Nanobody mutations against a DUF2218 domain-containing protein

The target, a DUF2218 domain-containing protein from Gammaproteobacteria: MTLSATAHVVTATPARYINRLCKHFAHRVPVSHDEQQGRIEFDLGLGLLRAEGDGLTLAVESATPEGLERLKEIVGSHFVRVAWQEELDLEWSA

The starting nanobody, numbered sequentially along its chain: QVQLVESGGGVVQAGGSLRLSCAASGSFYGILAFAWYRQAPGNVRRLVAAIPVEDGSTNYEDSVRGRFTISRDNAENTVSLQMNSLKPEDTAIYYCNVSYVLTRRFRIRDSWGQGTQVTVSS

Predicted complex (target, then binder):
Amino acid sequence: MTLSATAHVVTATPARYINRLCKHFAHRVPVSHDEQQGRIEFDLGLGLLRAEGDGLTLAVESATPEGLERLKEIVGSHFVRVAWQEELDLEWSA
Amino acid sequence: QVQLVESGGGVVQAGGSLRLSCAASGSFYGILAFAWYRQAPGNVRRLVAAIPVEDGSTNYEDSVRGRFTISRDNAENTVSLQMNSLKPEDTAIYYCNVSYVLTRRFRIRDSWGQGTQVTVSS
Repeated sequence: MTLSATAHVVTATPARYINRLCKHFAHRVPVSHDEQQGRIEFDLGLGLLRAEGDGLTLAVESATPEGLERLKEIVGSHFVRVAWQEELDLEWSA
Repeated sequence: QVQLVESGGGVVQAGGSLRLSCAASGSFYGILAFAWYRQAPGNVRRLVAAIPVEDGSTNYEDSVRGRFTISRDNAENTVSLQMNSLKPEDTAIYYCNVSYVLTRRFRIRDSWGQGTQVTVSS
């Protein structure tokens, strides 16, 4: 059973965020990425990044509600730290 | 919301120094970065220096590199700009800017100070 949540942020530079987020985590966990997408394999589950539409879609997956909430916080907090030059909202669907 | 109060501007002779200061207060989840911008008469507001809170990796406009130093005080939510070897072309209104997370829902916003005049005479 896999629980998931997604968020979409409007940005002209989704590739920059995919690169910076993925490079941050690459020293700790398995990561793969290119300009269009990223995959981060946390102990608690999965982080996914995709350049699509008018910006960037972020997704997290976990086997437990607790893991899901932890991944939302981990991914969200690191995203805002690299996205500080933009006025944006990151709002998780679940 | 975040309120910003700048201080330290004034009139100085070319070659002189000034230190600008800016204090952030108000309601926020966390601060992400401070920056200083400037606007000369008839021109657009342009970035002078920025300092992200997380990694402290400073960024400077080329014309001020080596002369200006941006720094922040974590405990006081303040940012300073030390301006040395000032030139007449540094004359402008200097604005403090803060990028912050408004709530735990990761809403990034920014706020601007009112601006402080720096005038460098020949």

Every structure here is a prediction, and every verdict on binding comes from scoring those predicted interfaces, with nothing measured.

With the starting design as the reference, what does L32→I + R105→K do? The binder's L32, in CDR1, rests on target V80 and W84, and its R105, in CDR3, forms a salt bridge with target E91.

Result: The pair is predicted to be strongly deleterious, and the model cannot place the variant reliably. Both mutations are conservative, which suggests that shape or reach matters at one or both sites.

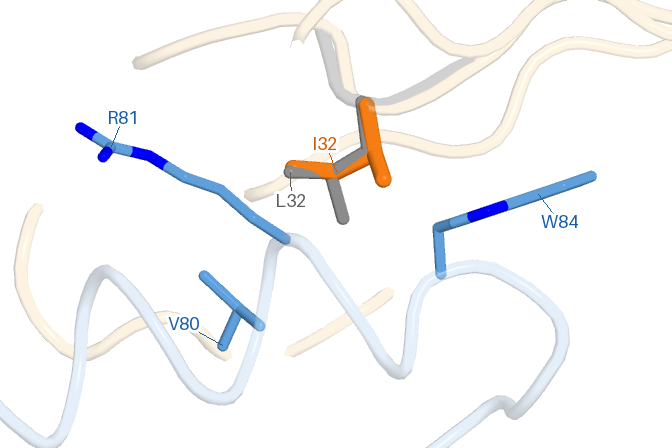
L32→I overlaid on the reference pose near target V80, R81 and W84, with the old side chain gray, the new one orange and target residues blue. Only one of the repeated predictions is pictured each time, with dashes for its possible hydrogen bonds; only those that persist from model to model count as bonds in the text.

How does A33→F + R105→S compare? A33, in CDR1, lies against target W84, and R105 pairs with target E91.

Result: This variant underperforms badly in silico, with no dependable binding pose. A phenyl ring may crowd W84, and serine cannot form a salt bridge, but the two effects are not separated.

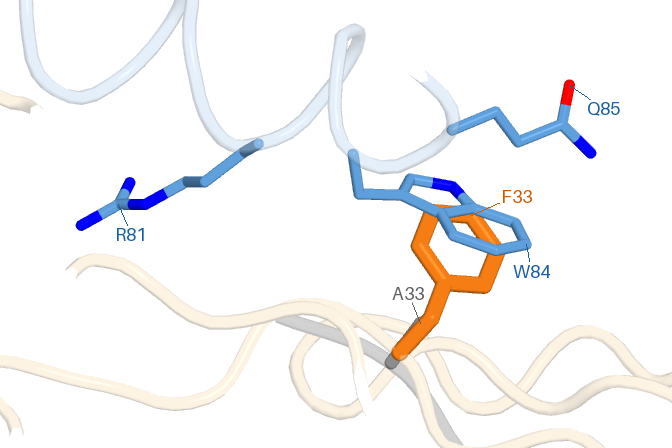
A33→F overlaid on the reference pose near target R81, W84 and Q85.

What follows from P52→W + I108→Y? P52, in CDR2, touches target W84. I108, in CDR3, sits among target V80, A83, W84 and L88, and shares a backbone hydrogen bond with L88.

Result: The variant is far inferior by the score, and its placement is uncertain. Both mutations add large rings around W84, where space may be limited.

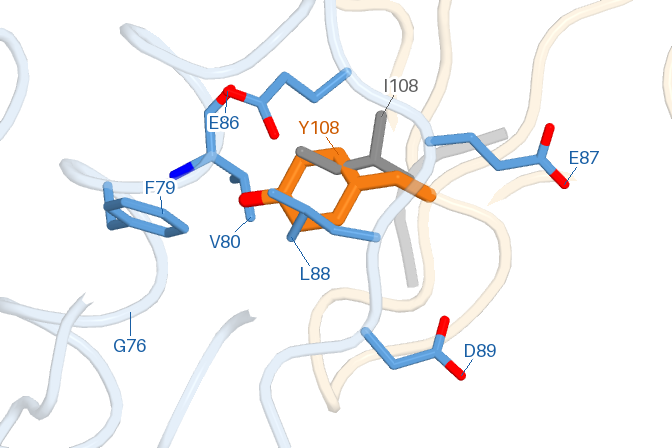
I108→Y overlaid on the reference pose, with target residues including V80, E87 and L88.

What is the effect of L32→I + F106→Y? L32 meets target V80 and W84. F106, in CDR3, covers E73, G76, S77 and V80 on a target helix, as well as the strand residue L90, to which it is hydrogen-bonded backbone to backbone.

Result: The combination is predicted to be strongly deleterious and yields no trustworthy pose. The altered branching at 32 or the added hydroxyl at 106 could be responsible.

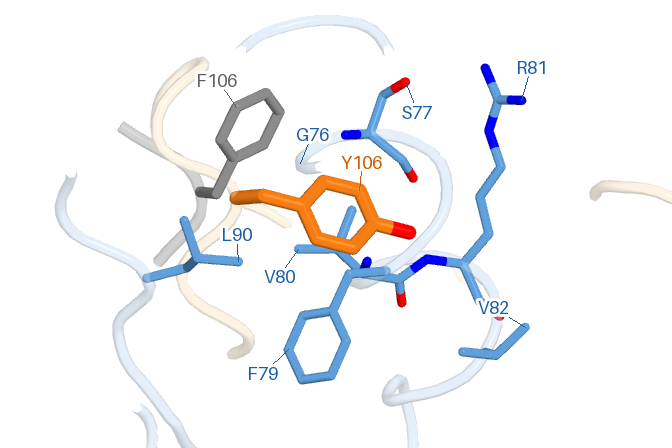
F106→Y overlaid on the reference pose, with target residues including G76, S77, V80 and L90.

How does E54→D + S99→F fare? E54, in CDR2, forms a salt bridge with target R81. S99, in CDR3, touches target W84 and hydrogen-bonds to its backbone.

Result: The variant outperforms in silico and becomes the reference, carrying both mutations forward. D54 touches R81 without the salt bridge, and F99 lies against W84 without the hydrogen bond. The binder gains contacts from A50 to W84, R104 to E73 and R105 to D89, while losing those from P52 to W84, V101 to V80 and I108 to A83. The interface seems to resettle, and neither mutation can take the credit alone.

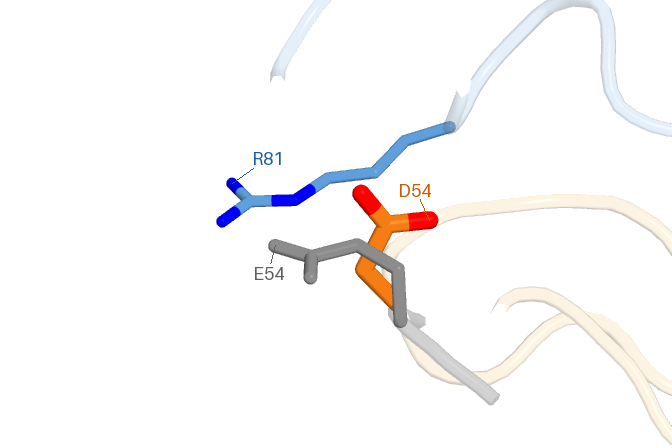
E54→D beside target R81.

What does D110→F do? In the reference, this CDR3 aspartate has no persistent contact with the target.

Result: The mutation is predicted to be deleterious and is dropped. F110 touches target E87 and hydrogen-bonds to it through its own backbone, while binder F99 reaches Q85 and R109 pairs with D89. However, binder Y29 and R104 lose E73, and L32 loses R81. The ring may shift the binder, though the contacts do not clearly explain the decline.

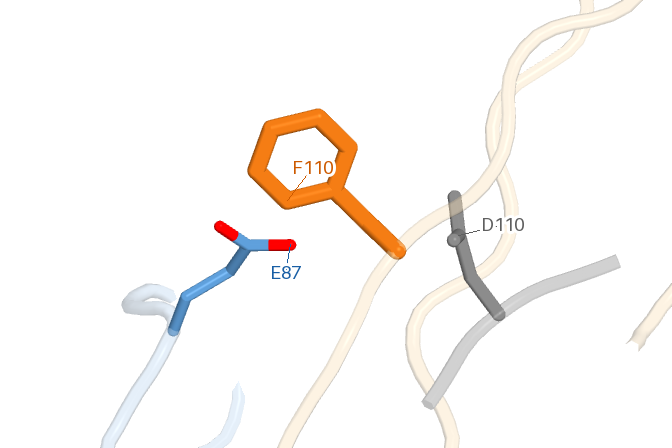
D110→F beside target E87.

How does T103→S + F106→W compare? T103, in CDR3, makes no lasting target contact. F106 lies across target E73, G76, S77 and V80 and keeps its backbone bond to L90.

Result: Superior by the score, this variant becomes the reference with both mutations. W106 retains those interactions and also rests against L90, while S103 stays clear of the target. Binder Y29 settles against E73 and V101 against V80, though L32 slips off R81 and I108 no longer nestles against L88. The broader indole plausibly fills the space over G76, which has no side chain, but a contribution from S103 cannot be excluded.

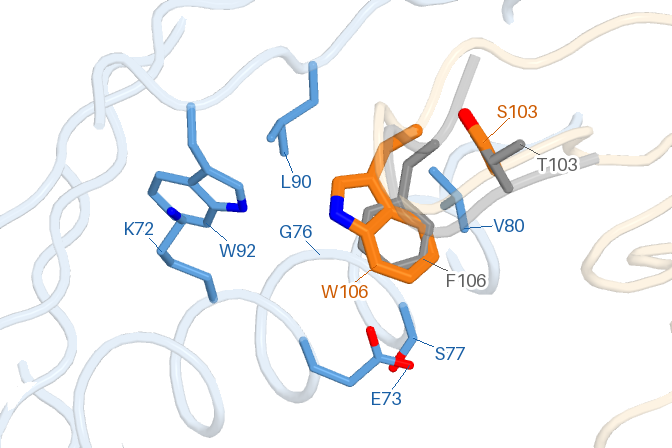
F106→W and T103→S, with target residues including E73, G76, S77, V80 and L90.

What happens with F99→I + V101→L? In CDR3, F99 leans on target W84 and V101 on target V80.

Result: The variant underperforms by a wide margin in silico, and no reliable pose emerges. Both positions remain hydrophobic, so the likelier problem is shape at one or both.

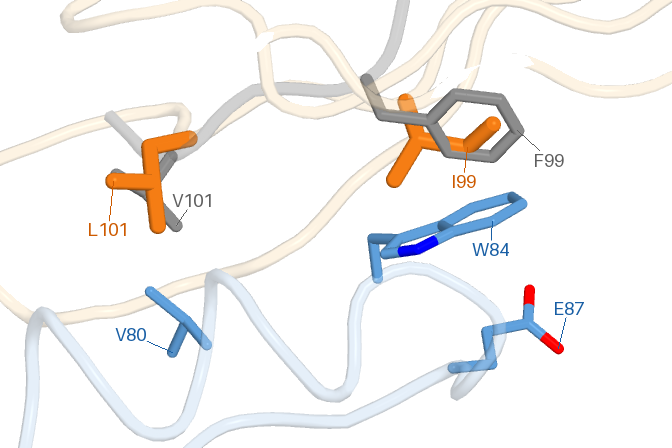
F99→I and V101→L near target V80, W84 and E87.

What is the effect of L32→Q + F99→Y? Both binder residues touch target W84, and L32 also touches V80.

Result: The pair is predicted to be strongly deleterious, leaving the binding mode unresolved. Each mutation brings a polar group to a largely nonpolar patch, where it may lose water without finding a partner.

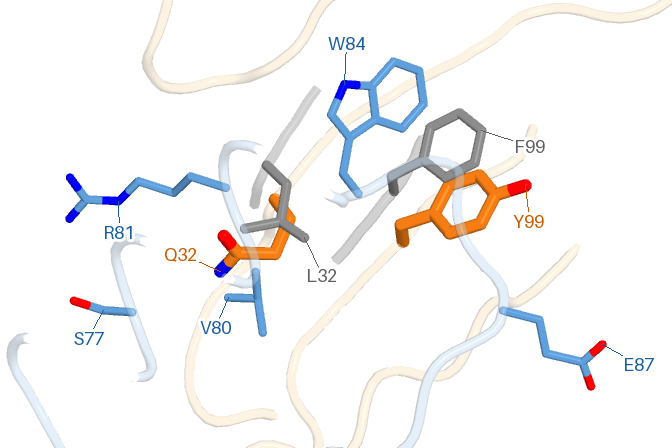
L32→Q and F99→Y, with target residues including V80, R81 and W84.

How does A50→Y + I108→W fare? A50, in CDR2, only grazes target W84. I108 contacts target V80, A83 and W84 and bonds to the backbone of L88.

Result: By the score the variant is far inferior, and it has no convincing pose. Crowding around W84 is a plausible cause, from either ring or both.

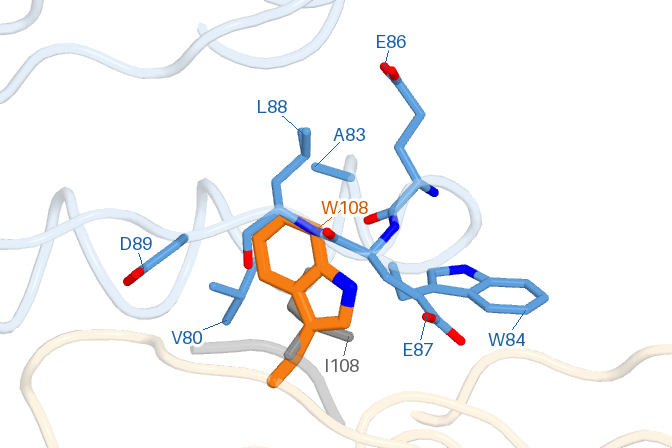
I108→W overlaid on the reference pose, with target residues including V80, A83, W84 and L88.

What does F99→G do alone? The binder's F99 ring rests against target W84.

Result: A strongly deleterious effect is predicted, with no dependable placement on the target. Glycine removes the side chain and loosens the backbone, so it may both uncover W84 and unsettle the base of CDR3.

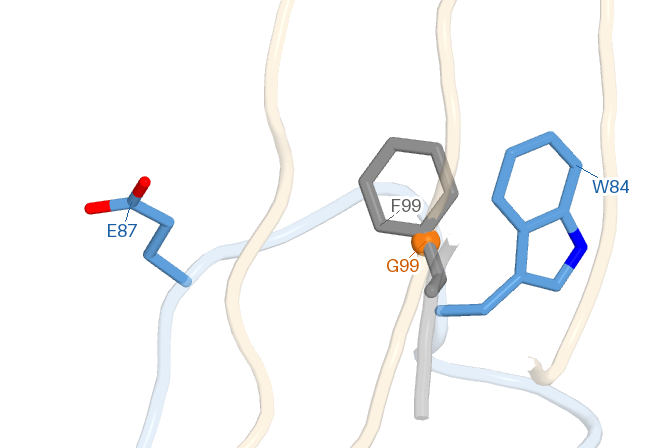
F99→G near target W84 and E87.

What about I108→Y alone? The binder's I108 sits against target V80, A83 and W84, with its backbone bonded to L88.

Result: In silico it underperforms severely and cannot be placed with confidence. This mutation is therefore sufficient to disrupt the modelled complex. Together with the earlier tyrosine and tryptophan variants, it suggests a site that fits a compact aliphatic side chain and has little room for a large ring.

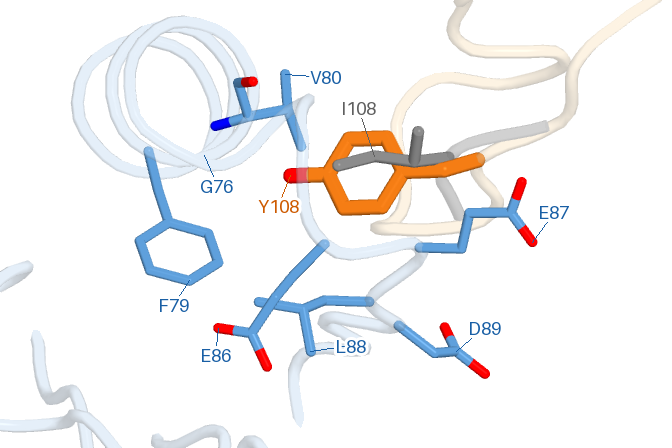
I108→Y overlaid on the reference pose, with target residues including F79, V80 and L88.

How does L32→Y + F99→I compare? L32 contacts target V80 and W84, and F99 contacts W84.

Result: This variant is far inferior by the score, and its pose is undetermined. Tyrosine may be too large at 32, but F99→I also appears in an earlier variant that loses its pose, so the cause remains open.

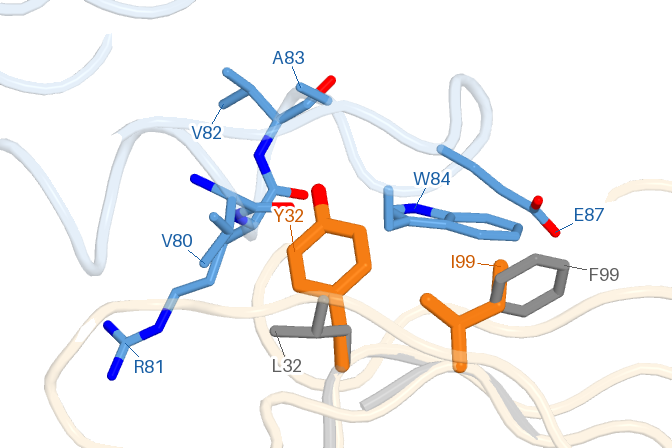
L32→Y and F99→I overlaid on the reference pose, with target residues including V80, R81 and W84.

What follows from D54→E, a return to the starting residue? In the current reference, D54 touches target R81 and forms a salt bridge with it.

Result: The mutation is predicted to be neutral, and D54 stays. E54 touches R81 but lacks the bridge. That bridge comes and goes with either acid across these models, suggesting that side-chain length matters little here.

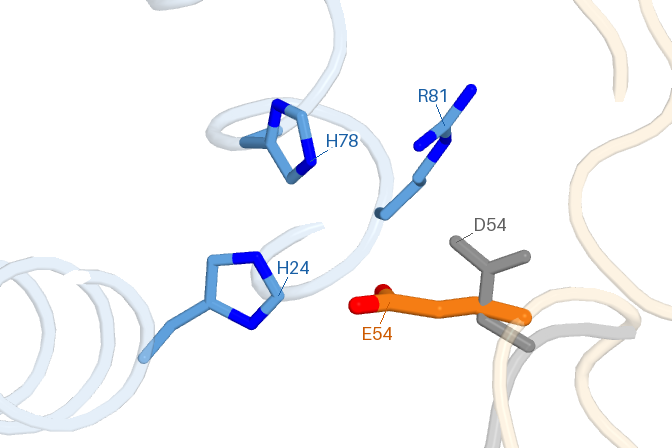
D54→E near target H24, H78 and R81.

What does F99→S, also a return to the starting residue, do? The binder's F99 lies against target W84.

Result: The mutation is predicted to be beneficial, and the variant becomes the reference. S99 touches W84 and restores the hydrogen bond to its backbone. Binder P52 regains W84, R107 pairs with E91 and R109 with D89, while Y29 and R104 lose E73. Serine probably supplies a well-placed hydroxyl, which glycine and phenylalanine lack, and leaves room for its neighbors. Phenylalanine is thus workable but not preferred in this background, although it arrived in an improved variant.

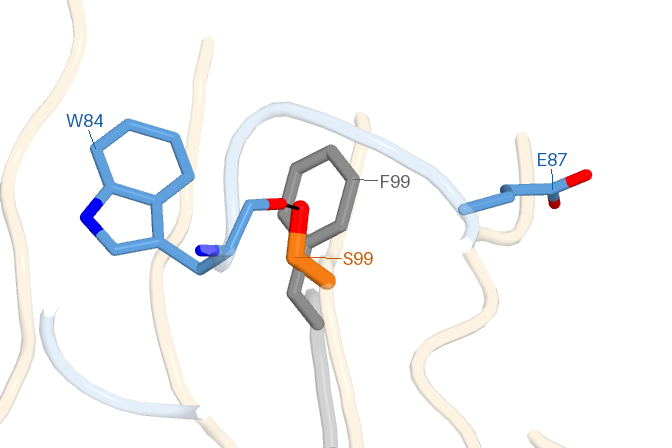
F99→S near target W84 and E87.

What is the effect of W106→Y? The binder's W106 spans target E73, G76, S77, V80 and L90, with a backbone bond to L90.

Result: The variant underperforms heavily in silico, so W106 stays. Y106 keeps the backbone bond and the other contacts but loses E73. Size alone seems an incomplete explanation, since phenylalanine is tolerated in earlier references. The tyrosine hydroxyl may be poorly accommodated, which would also fit the outcome of L32→I + F106→Y.

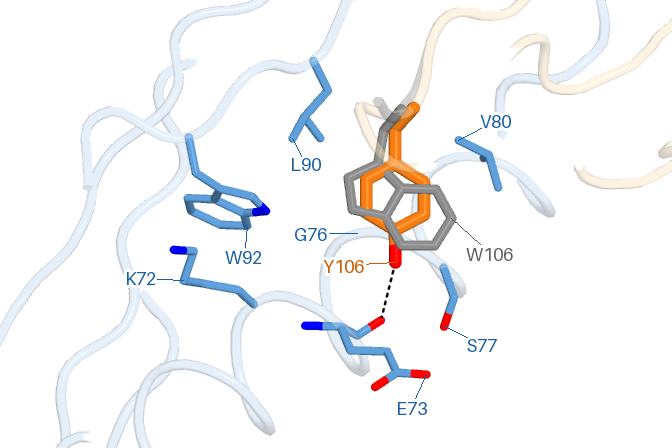
W106→Y, with target residues including E73, G76, S77, V80 and L90.

The best design overall carries E54→D + T103→S + F106→W. It is far superior to the start by the score, and its predicted interface is moderately confident.

Its sequence: QVQLVESGGGVVQAGGSLRLSCAASGSFYGILAFAWYRQAPGNVRRLVAAIPVDDGSTNYEDSVRGRFTISRDNAENTVSLQMNSLKPEDTAIYYCNVSYVLSRRWRIRDSWGQGTQVTVSS

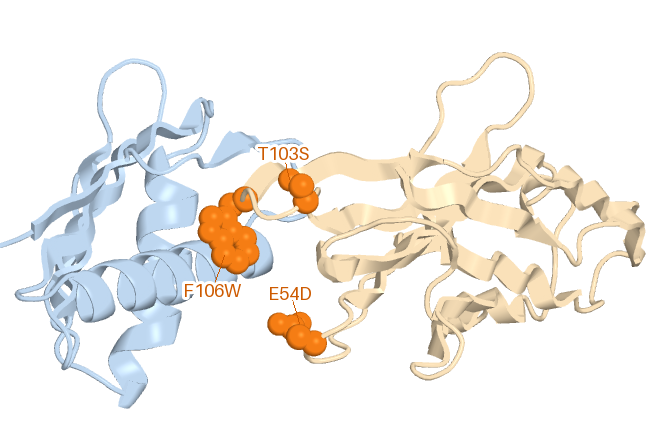
The final complex, with the target pale blue, the binder pale orange and side chains that differ from the start as orange spheres.

The predictions favor a binder that surrounds target V80 and W84 with closely fitting side chains and runs CDR3 along L88 to L90, held by backbone hydrogen bonds from binder positions 108 and 106. They favor tryptophan at 106 over the helix face around G76, isoleucine at 108, and serine at 99 to bond with the backbone of W84. L32, A33, P52 and V101 complete the nonpolar cover, though none is mutated alone. At the edges, the models pair an acid at binder 54 with target R81, and binder R107 and R109 with target E91 and D89.

The clearest things to avoid are tyrosine at 106 or 108, glycine at 99 and, less severely, phenylalanine at 110. Added bulk or polarity elsewhere around W84 also looks unfavorable in the predictions, but that evidence comes from paired mutations.